# Mutational analysis of a nanobody designed against UDP-N-acetylenolpyruvoylglucosamine reductase

The starting design was a 113-residue nanobody that could not be placed with confidence on its target, UDP-N-acetylenolpyruvoylglucosamine reductase from Oceanobacillus (the sequence used may be a single domain). All structures and mutational effects were computed, and none was measured experimentally.

Target sequence: MKISSDILTPRDGNLKRPSQTNNASFQNLVQTQSEQLKTQEFTQMVKQITEQGDKLSRYRSFRELVKFKRMVKGFLEKATSEGYLLEKKQSFGMQGSRQLSTVKIIDEKIAKLAEDLMDEEKKTIDILGLIGEIKGLLVNIYT

Starting nanobody: QVQLQESGGGLVQAGGSLRLSCAASGNSKLLNVMGWYRQAPGKEREFVAAIKRSGITKYADSVKGRFTISRDNAKNTVYLQMNSLKPEDTAVYYCASGVWSYWGQGTQVTVSS

This is the structural model for those sequences.
């Protein structure tokens, strides 16, 4: 339900009033800076998740897994509140279905990670690979 | 989707025993590892025990030797046998799968001194 598209519709050509151009430019600049700040916040969250993933791969403990999952869920909640993910009941069409699939896939990969942590034959590189898959899905949500 | 339902909680004297059950249904990809967590008043939820479908287990240090997790794969049911209970074991016990993705409603365990 975002209506900012009214401001984002550029109309070049025969504009006769510079004050209209100045106001639209300023509002676009403010909105762009806000989006850059949100992207920086998500990037910082991914860096923190990466650091926790490294701890998880080294210690291979359920304590570290719970911390990792908590960070991933916090990311997903923030992405939902900022409009990068649709709420479950508001999902329509293909893009909504893909976002729901992404969250479901992340949940399944976290469950697979728990299984692999209990498997002594899984190597650190396998654990890091699955963490990397989760991280890639998170990055795709906001980029 | 996973649904989990705990049972078996109650009041027991210190040194006593209880057996918790958790019936599970839903997406089998999310039930391969199931576990028990607990939360005492004013504390964070903490890991107690987990079990893979293959039967491999993991326990928190605070319950090793006293608690036994097991499962019946045909019934999709996980059990927690709690022996030698202490007042410090008093908490709401939650069944979980998918590492906190799916939780039951919790069952209260109270250990009196």
């Amino acid at each position: 339900m975002k209506i900012s598209s009214d401001i984002l519709t550029p109309r070049d050509g025969n504009l006769k009033r510079p004050s209209q151009t100045n106001n639209a430019s300023f509002q676009n600049l403010v909105q762009t800076q806000s989006e850059q700040l949100k992207t920086q916040e998500f990037t910082q969250m991914v860096k923190q998740i990466t650091e926790q993933g490294d701890k998880l791969s080294r210690y291979r403990s359920f304590r570290e897994l719970v911390k990792f999952k908590r960070m991933v869920k916090g990311f997903l909640e923030k992405a939902t509140s900022e409009g990068y993910l649709l709420e479950k009941k508001q999902s329509f069409g293909m893009q909504g279905s893909r976002q729901l699939s992404t969250v479901k896939i992340i949940d399944e990969k976290i469950a697979k990670l728990a299984e692999d942590l209990m498997d002594e034959e899984k190597k650190t590189i396998d654990i890091l690979g699955l963490i990397g898959e989760i991280k890639g899905l998170l990055v795709n949500i906001y980029t | 989707q996973v649904q989990l339902q705990e049972s078996g909680g109650g009041l027991v004297q210190a040194g006593g025993s209880l057996r918790l059950s958790c019936a599970a249904s839903g997406n089998s990809k999310l039930l391969n590892v199931m576990g028990w967590y607990r939360q005492a008043p004013g504390k964070e939820r903490e890991f107690v025990a987990a079990i893979k479908r293959s039967g491999i287990t993991k326990y928190a240090d605070s319950v090793k030797g006293r608690f036994t997790i097991s499962r019946d794969n045909a019934k999709n049911t996980v059990y927690l046998q709690m022996n030698s209970l202490k007042p410090e074991d008093t908490a709401v016990y939650y069944c979980a799968s998918g590492v906190w993705s799916y939780w039951g409603q919790g069952t209260q365990v109270t250990v009196s001194s």

Each mutant was made from the current lead, initially the starting design, and compared with it. Mutations are always in the nanobody, which is numbered sequentially along its chain.

Mutant 1. Isoleucine 51 was changed to phenylalanine and lysine 52 to proline in CDR2, and tyrosine 102 to threonine in CDR3. With the starting pose uncertain, none had assignable contacts. The combination was predicted to be deleterious. Its pose was also uncertain, so contacts offered no explanation.

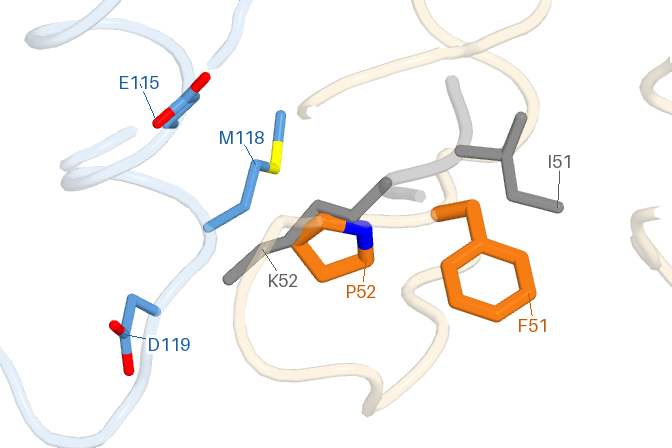
Lysine 52 to proline and isoleucine 51 to phenylalanine with target Glu115, Met118 and Asp119; old side chains are gray, new ones orange and target residues blue. In every panel, a dashed line is a polar contact in that particular model; the text follows the consensus of the predictions, so the two can differ.

Mutant 2. Asparagine 32 in CDR1 was changed to tyrosine, and in CDR2 isoleucine 51 to proline and lysine 58 to arginine. None had a known target partner. The mutant underperformed in silico and remained without a reliable placement. Proline may have strained the strand leading into CDR2, but its effect was not isolated.

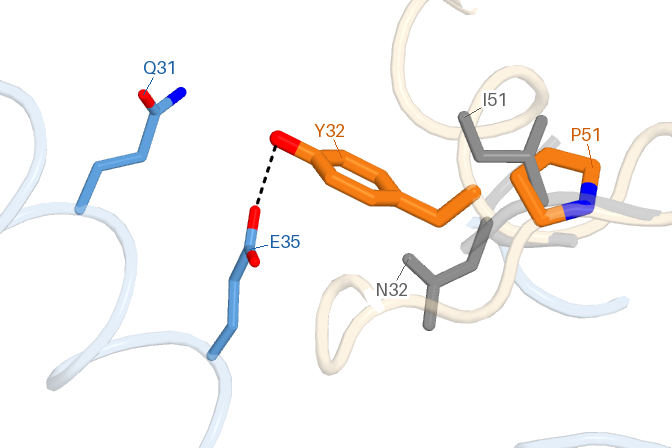
Asparagine 32 to tyrosine and isoleucine 51 to proline with target Gln31 and Glu35, the old binder laid onto the new pose.

Mutant 3. Three CDR2 residues without established contacts were changed: alanine 50 to leucine, isoleucine 56 to histidine and lysine 58 to methionine. Predicted binding was reduced. No dependable pose emerged to show why.

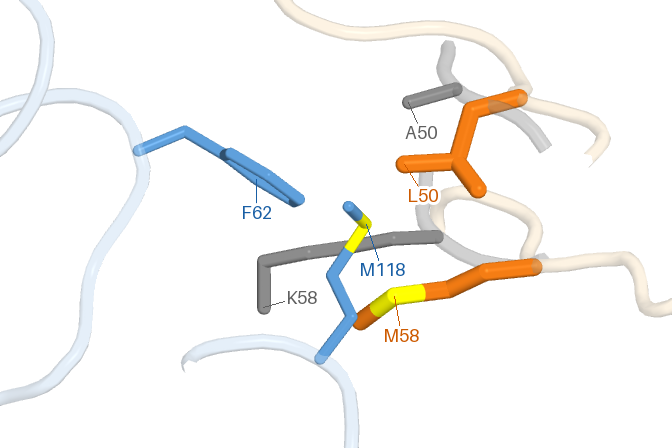
Alanine 50 to leucine and lysine 58 to methionine with target Phe62 and Met118.

Mutant 4. Isoleucine 51, still without a defined partner, was changed to valine alone. The mutation was predicted to be neutral, and the starting design remained the current lead. The pose stayed unresolved; removing a methyl group from a branched hydrophobic side chain was probably too conservative to matter.

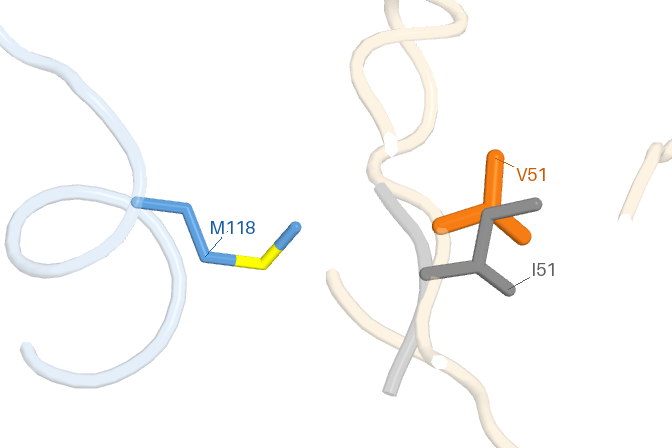
Isoleucine 51 to valine with target Met118.

Mutant 5. Leucine 30 (CDR1) was changed to lysine, threonine 57 (CDR2) to isoleucine and serine 101 (CDR3) to aspartate, none having had assignable contacts. The modelled interaction became stronger, and this mutant became the current lead. The nanobody now settled on a largely helical site, where its Asp101 formed a salt bridge with target Lys69. Lys30 only grazed target Asp107, as Ile57 did target Met118. The new charge pair plausibly anchored the pose, although the three mutations were not separated.

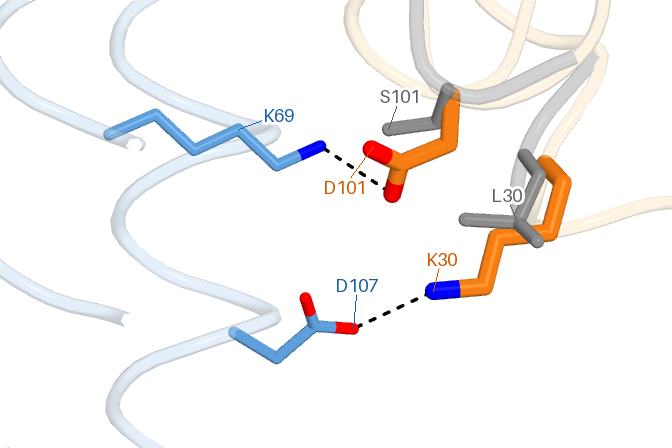
Serine 101 to aspartate and leucine 30 to lysine with target Lys69 and Asp107, the old binder laid onto the new pose.

Mutant 6. Alanine 50 was changed to leucine, isoleucine 51 to arginine and aspartate 101 to asparagine. Ala50 had rested against target Phe62 and Met118, Ile51 had brushed Met118, and Asp101 had paired with target Lys69. The mutant was a far poorer predicted binder and could no longer be placed reliably. Neutral asparagine cannot form a salt bridge, but added bulk at position 50 or a charge at 51 could also have been responsible.

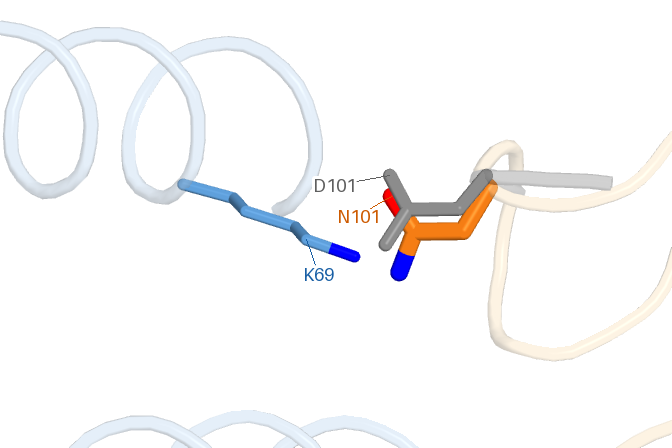
Aspartate 101 to asparagine with target Lys69, the variant laid onto the earlier design's pose.

Mutant 7. Serine 28 was changed to isoleucine, lysine 30 to glycine and valine 99 to glycine. In CDR1, Ser28 had no persistent contact and Lys30 lay marginally against target Asp107. Val99 in CDR3 had nestled among target Leu65, Lys69, Ile110, Ala111 and Ala114, with a backbone hydrogen bond to Lys69. Predicted binding was reduced, and the pose became uncertain. Loss of the valine side chain from this mostly nonpolar patch seemed the likeliest cause.

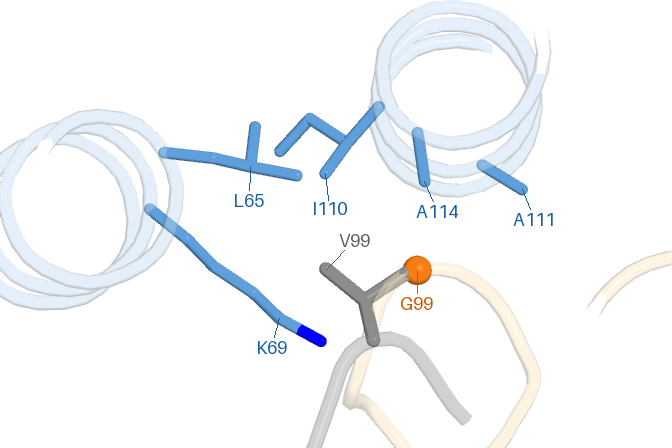
Valine 99 to glycine with target Leu65, Lys69, Ile110, Ala111 and Ala114.

Mutant 8. Valine 33 in CDR1, which lay against target Glu115 and Met118, was changed to proline. This single mutation was predicted to be strongly deleterious, and no trustworthy pose remained. Proline lacks a backbone amide hydrogen and restricts the chain, so it may have distorted the loop as well as removing the fit of the valine.

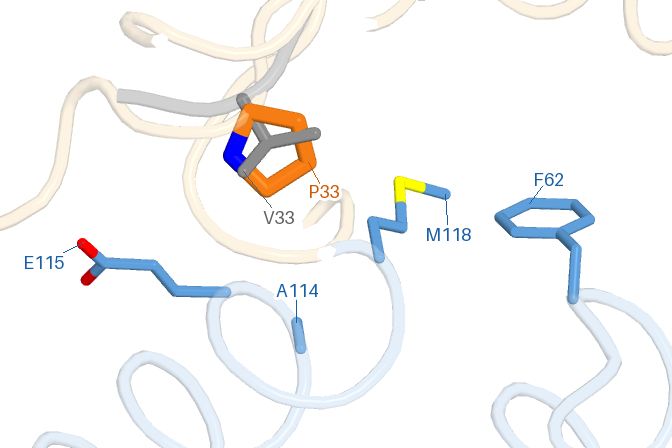
Valine 33 to proline with target Phe62, Ala114, Glu115 and Met118.

Mutant 9. In CDR2, lysine 52 was changed to arginine, isoleucine 56 to proline and lysine 58 to serine. Lys52 had leaned on target Glu115 and Met118, Ile56 had contacted Met118, and Lys58 had hydrogen-bonded to the backbone of target Arg60. The modelled interaction became much weaker, with no defined placement. Serine was probably too short to reach Arg60, and the other mutations may have disturbed packing around Met118.

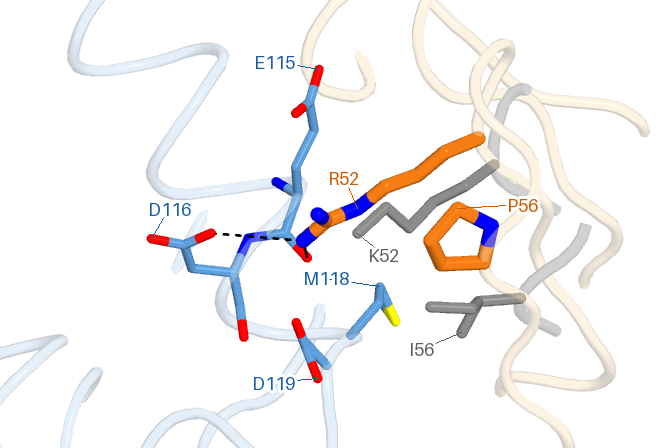
Lysine 52 to arginine and isoleucine 56 to proline with target Glu115, Asp116, Met118 and Asp119.

Mutant 10. In CDR1, leucine 31 was changed to phenylalanine and asparagine 32 to serine. Leu31 had no lasting target contact, whereas Asn32 lay against target Glu115 and hydrogen-bonded to it. The mutant outperformed the current lead in silico and replaced it. Ser32 kept the hydrogen bond without the packing, and Phe31 likewise found no steady partner. Contact with target Ala114 passed from nanobody Val99 to Val33, suggesting a small reseating of the loops that could not be assigned to either mutation.

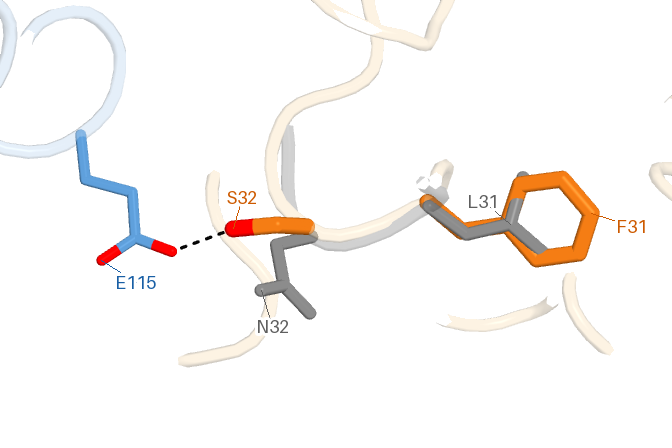
Asparagine 32 to serine and leucine 31 to phenylalanine with target Glu115.

Mutant 11. Alanine 50, seated against target Phe62 and Met118, was changed to leucine, this time alone. Predicted binding was sharply reduced, and the pose became unreliable. The site apparently had room for a methyl group but not for leucine, which may also have contributed to the results for mutants 3 and 6.

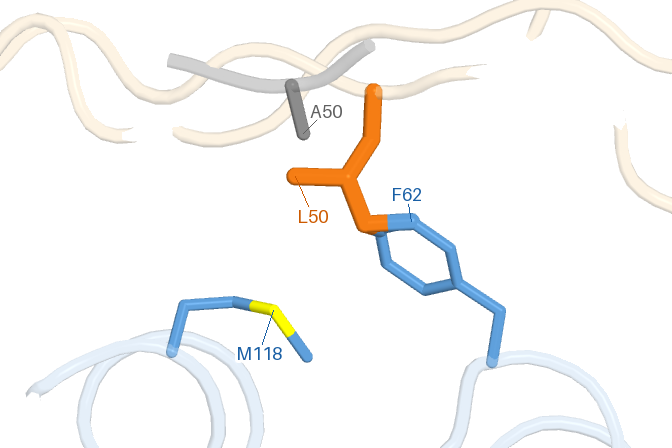
Alanine 50 to leucine with target Phe62 and Met118.

Mutant 12. The same alanine 50, facing target Phe62 and Met118, was changed to phenylalanine. The mutant underperformed by a wide margin in silico and had no credible placement. An aromatic ring suits such neighbours chemically, so size was the more likely obstacle.

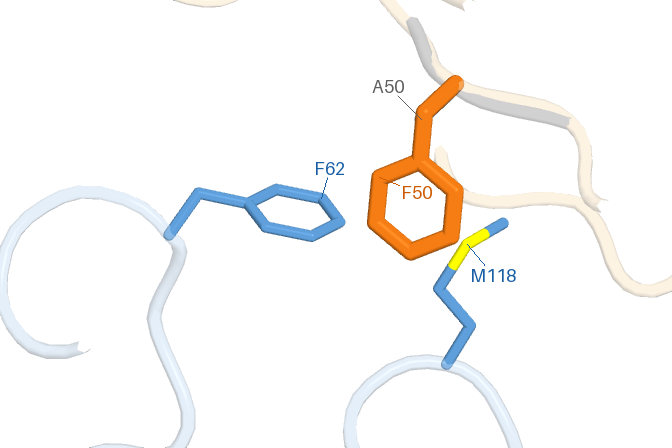
Alanine 50 to phenylalanine with target Phe62 and Met118, the variant laid onto the earlier design's pose.

Mutant 13. Alanine 50 was changed to proline, isoleucine 56 to valine and glycine 98 (CDR3) to serine. Ala50 had contacted target Phe62 and Met118, while Ile56 and Gly98 had only skimmed target Met118 and Lys69, respectively. The combination was predicted to be highly deleterious and left the pose undefined. Proline may have fitted the tight site or its strand poorly, although the other mutations could have contributed.

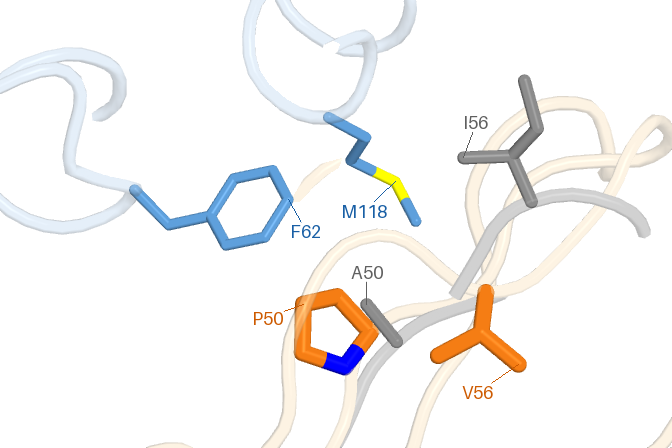
Alanine 50 to proline and isoleucine 56 to valine with target Phe62 and Met118, the variant laid onto the earlier design's pose.

Mutant 14. Valine 99 alone was changed to glycine. It had been in contact with target Leu65, Lys69, Ile110 and Ala111, and its backbone had hydrogen-bonded to Lys69. The result was a much poorer predicted binder whose position was uncertain. Glycine probably left the hydrophobic patch unfilled and loosened CDR3, supporting the interpretation of mutant 7.

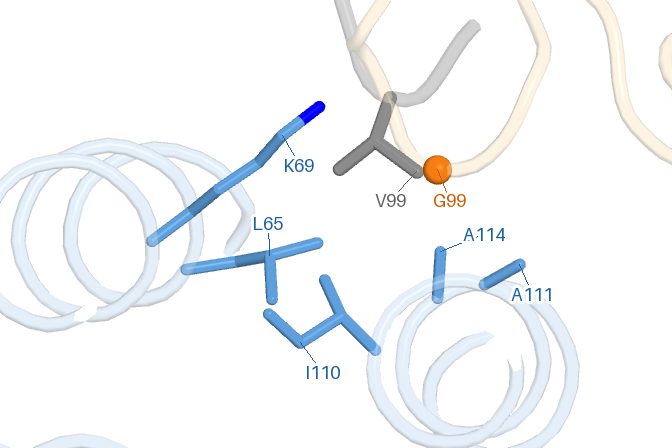
Valine 99 to glycine with target Leu65, Lys69, Ile110, Ala111 and Ala114.

Mutant 15. Serine 28, which had no stable contact, was changed to isoleucine, and isoleucine 56, at the fringe of target Met118, to glutamate. The modelled interaction became weaker. Ile28 also made no stable contact, while Glu56 lay close to target Asp119. Repulsion between these carboxylates was the most plausible cause.

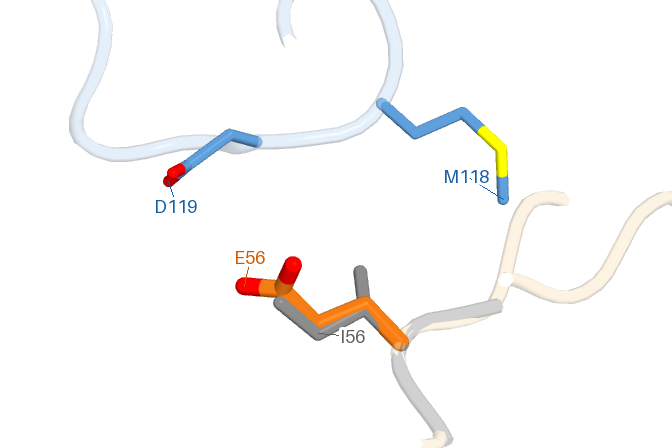
Isoleucine 56 to glutamate with target Met118 and Asp119.

Mutant 16. Isoleucine 57, in slight contact with target Met118, was changed to proline. The mutation was predicted to be beneficial and was retained. Pro57 touched Met118 just as lightly, but neighbouring Lys58 of the nanobody now lay against that methionine. Proline may therefore have acted indirectly, by holding CDR2 in a favourable shape.

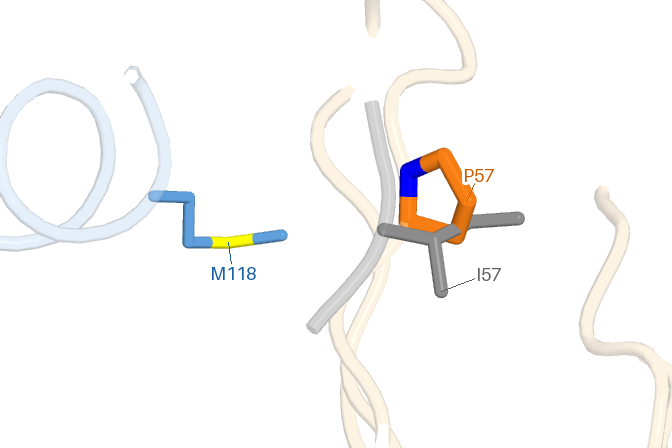
Isoleucine 57 to proline with target Met118.

Mutant 16 was the best design overall and a far better predicted binder than the start, although its modelled interface was only moderately confident. It carried Lys30, Phe31, Ser32, Pro57 and Asp101.

Final nanobody: QVQLQESGGGLVQAGGSLRLSCAASGNSKKFSVMGWYRQAPGKEREFVAAIKRSGIPKYADSVKGRFTISRDNAKNTVYLQMNSLKPEDTAVYYCASGVWDYWGQGTQVTVSS

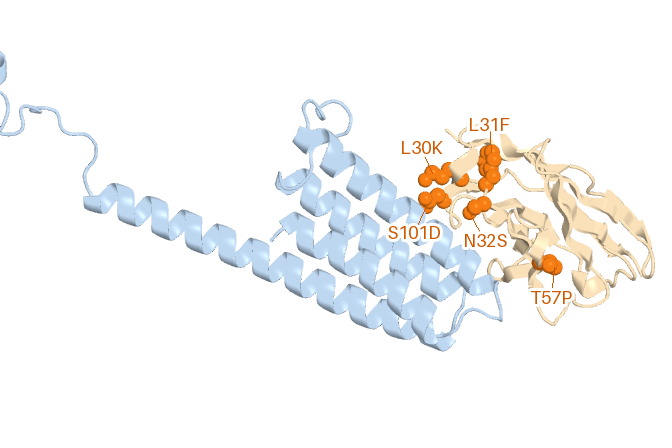
The final complex, with the target pale blue, the binder pale orange and side chains that differ from the start as orange spheres.

Overall, the predictions favoured a binder that covered target Phe62 and Met118 with closely fitting side chains. Nanobody Val33 and Ala50 contacted both, with Val33 also reaching target Ala114 and Glu115. The aromatic framework Phe47 and CDR3 Trp100 lay against Phe62, and Trp100 also against target Val66. Lys52 and Lys58 flanked Met118, presumably through their aliphatic stems, with Lys52 also meeting Glu115. Around target Leu65, Lys69 and Ile110, the models favoured a branched hydrophobic residue at position 99 with its backbone bonded to Lys69, and an acidic residue at 101 to pair with that lysine. Proline was favoured at 57, as was the combination of Phe31 with a small hydrogen-bonding Ser32. The predictions argued against bulk at 50, proline at 33 and glycine at 99 and, less directly, against a negative charge at 56 beside target Asp119.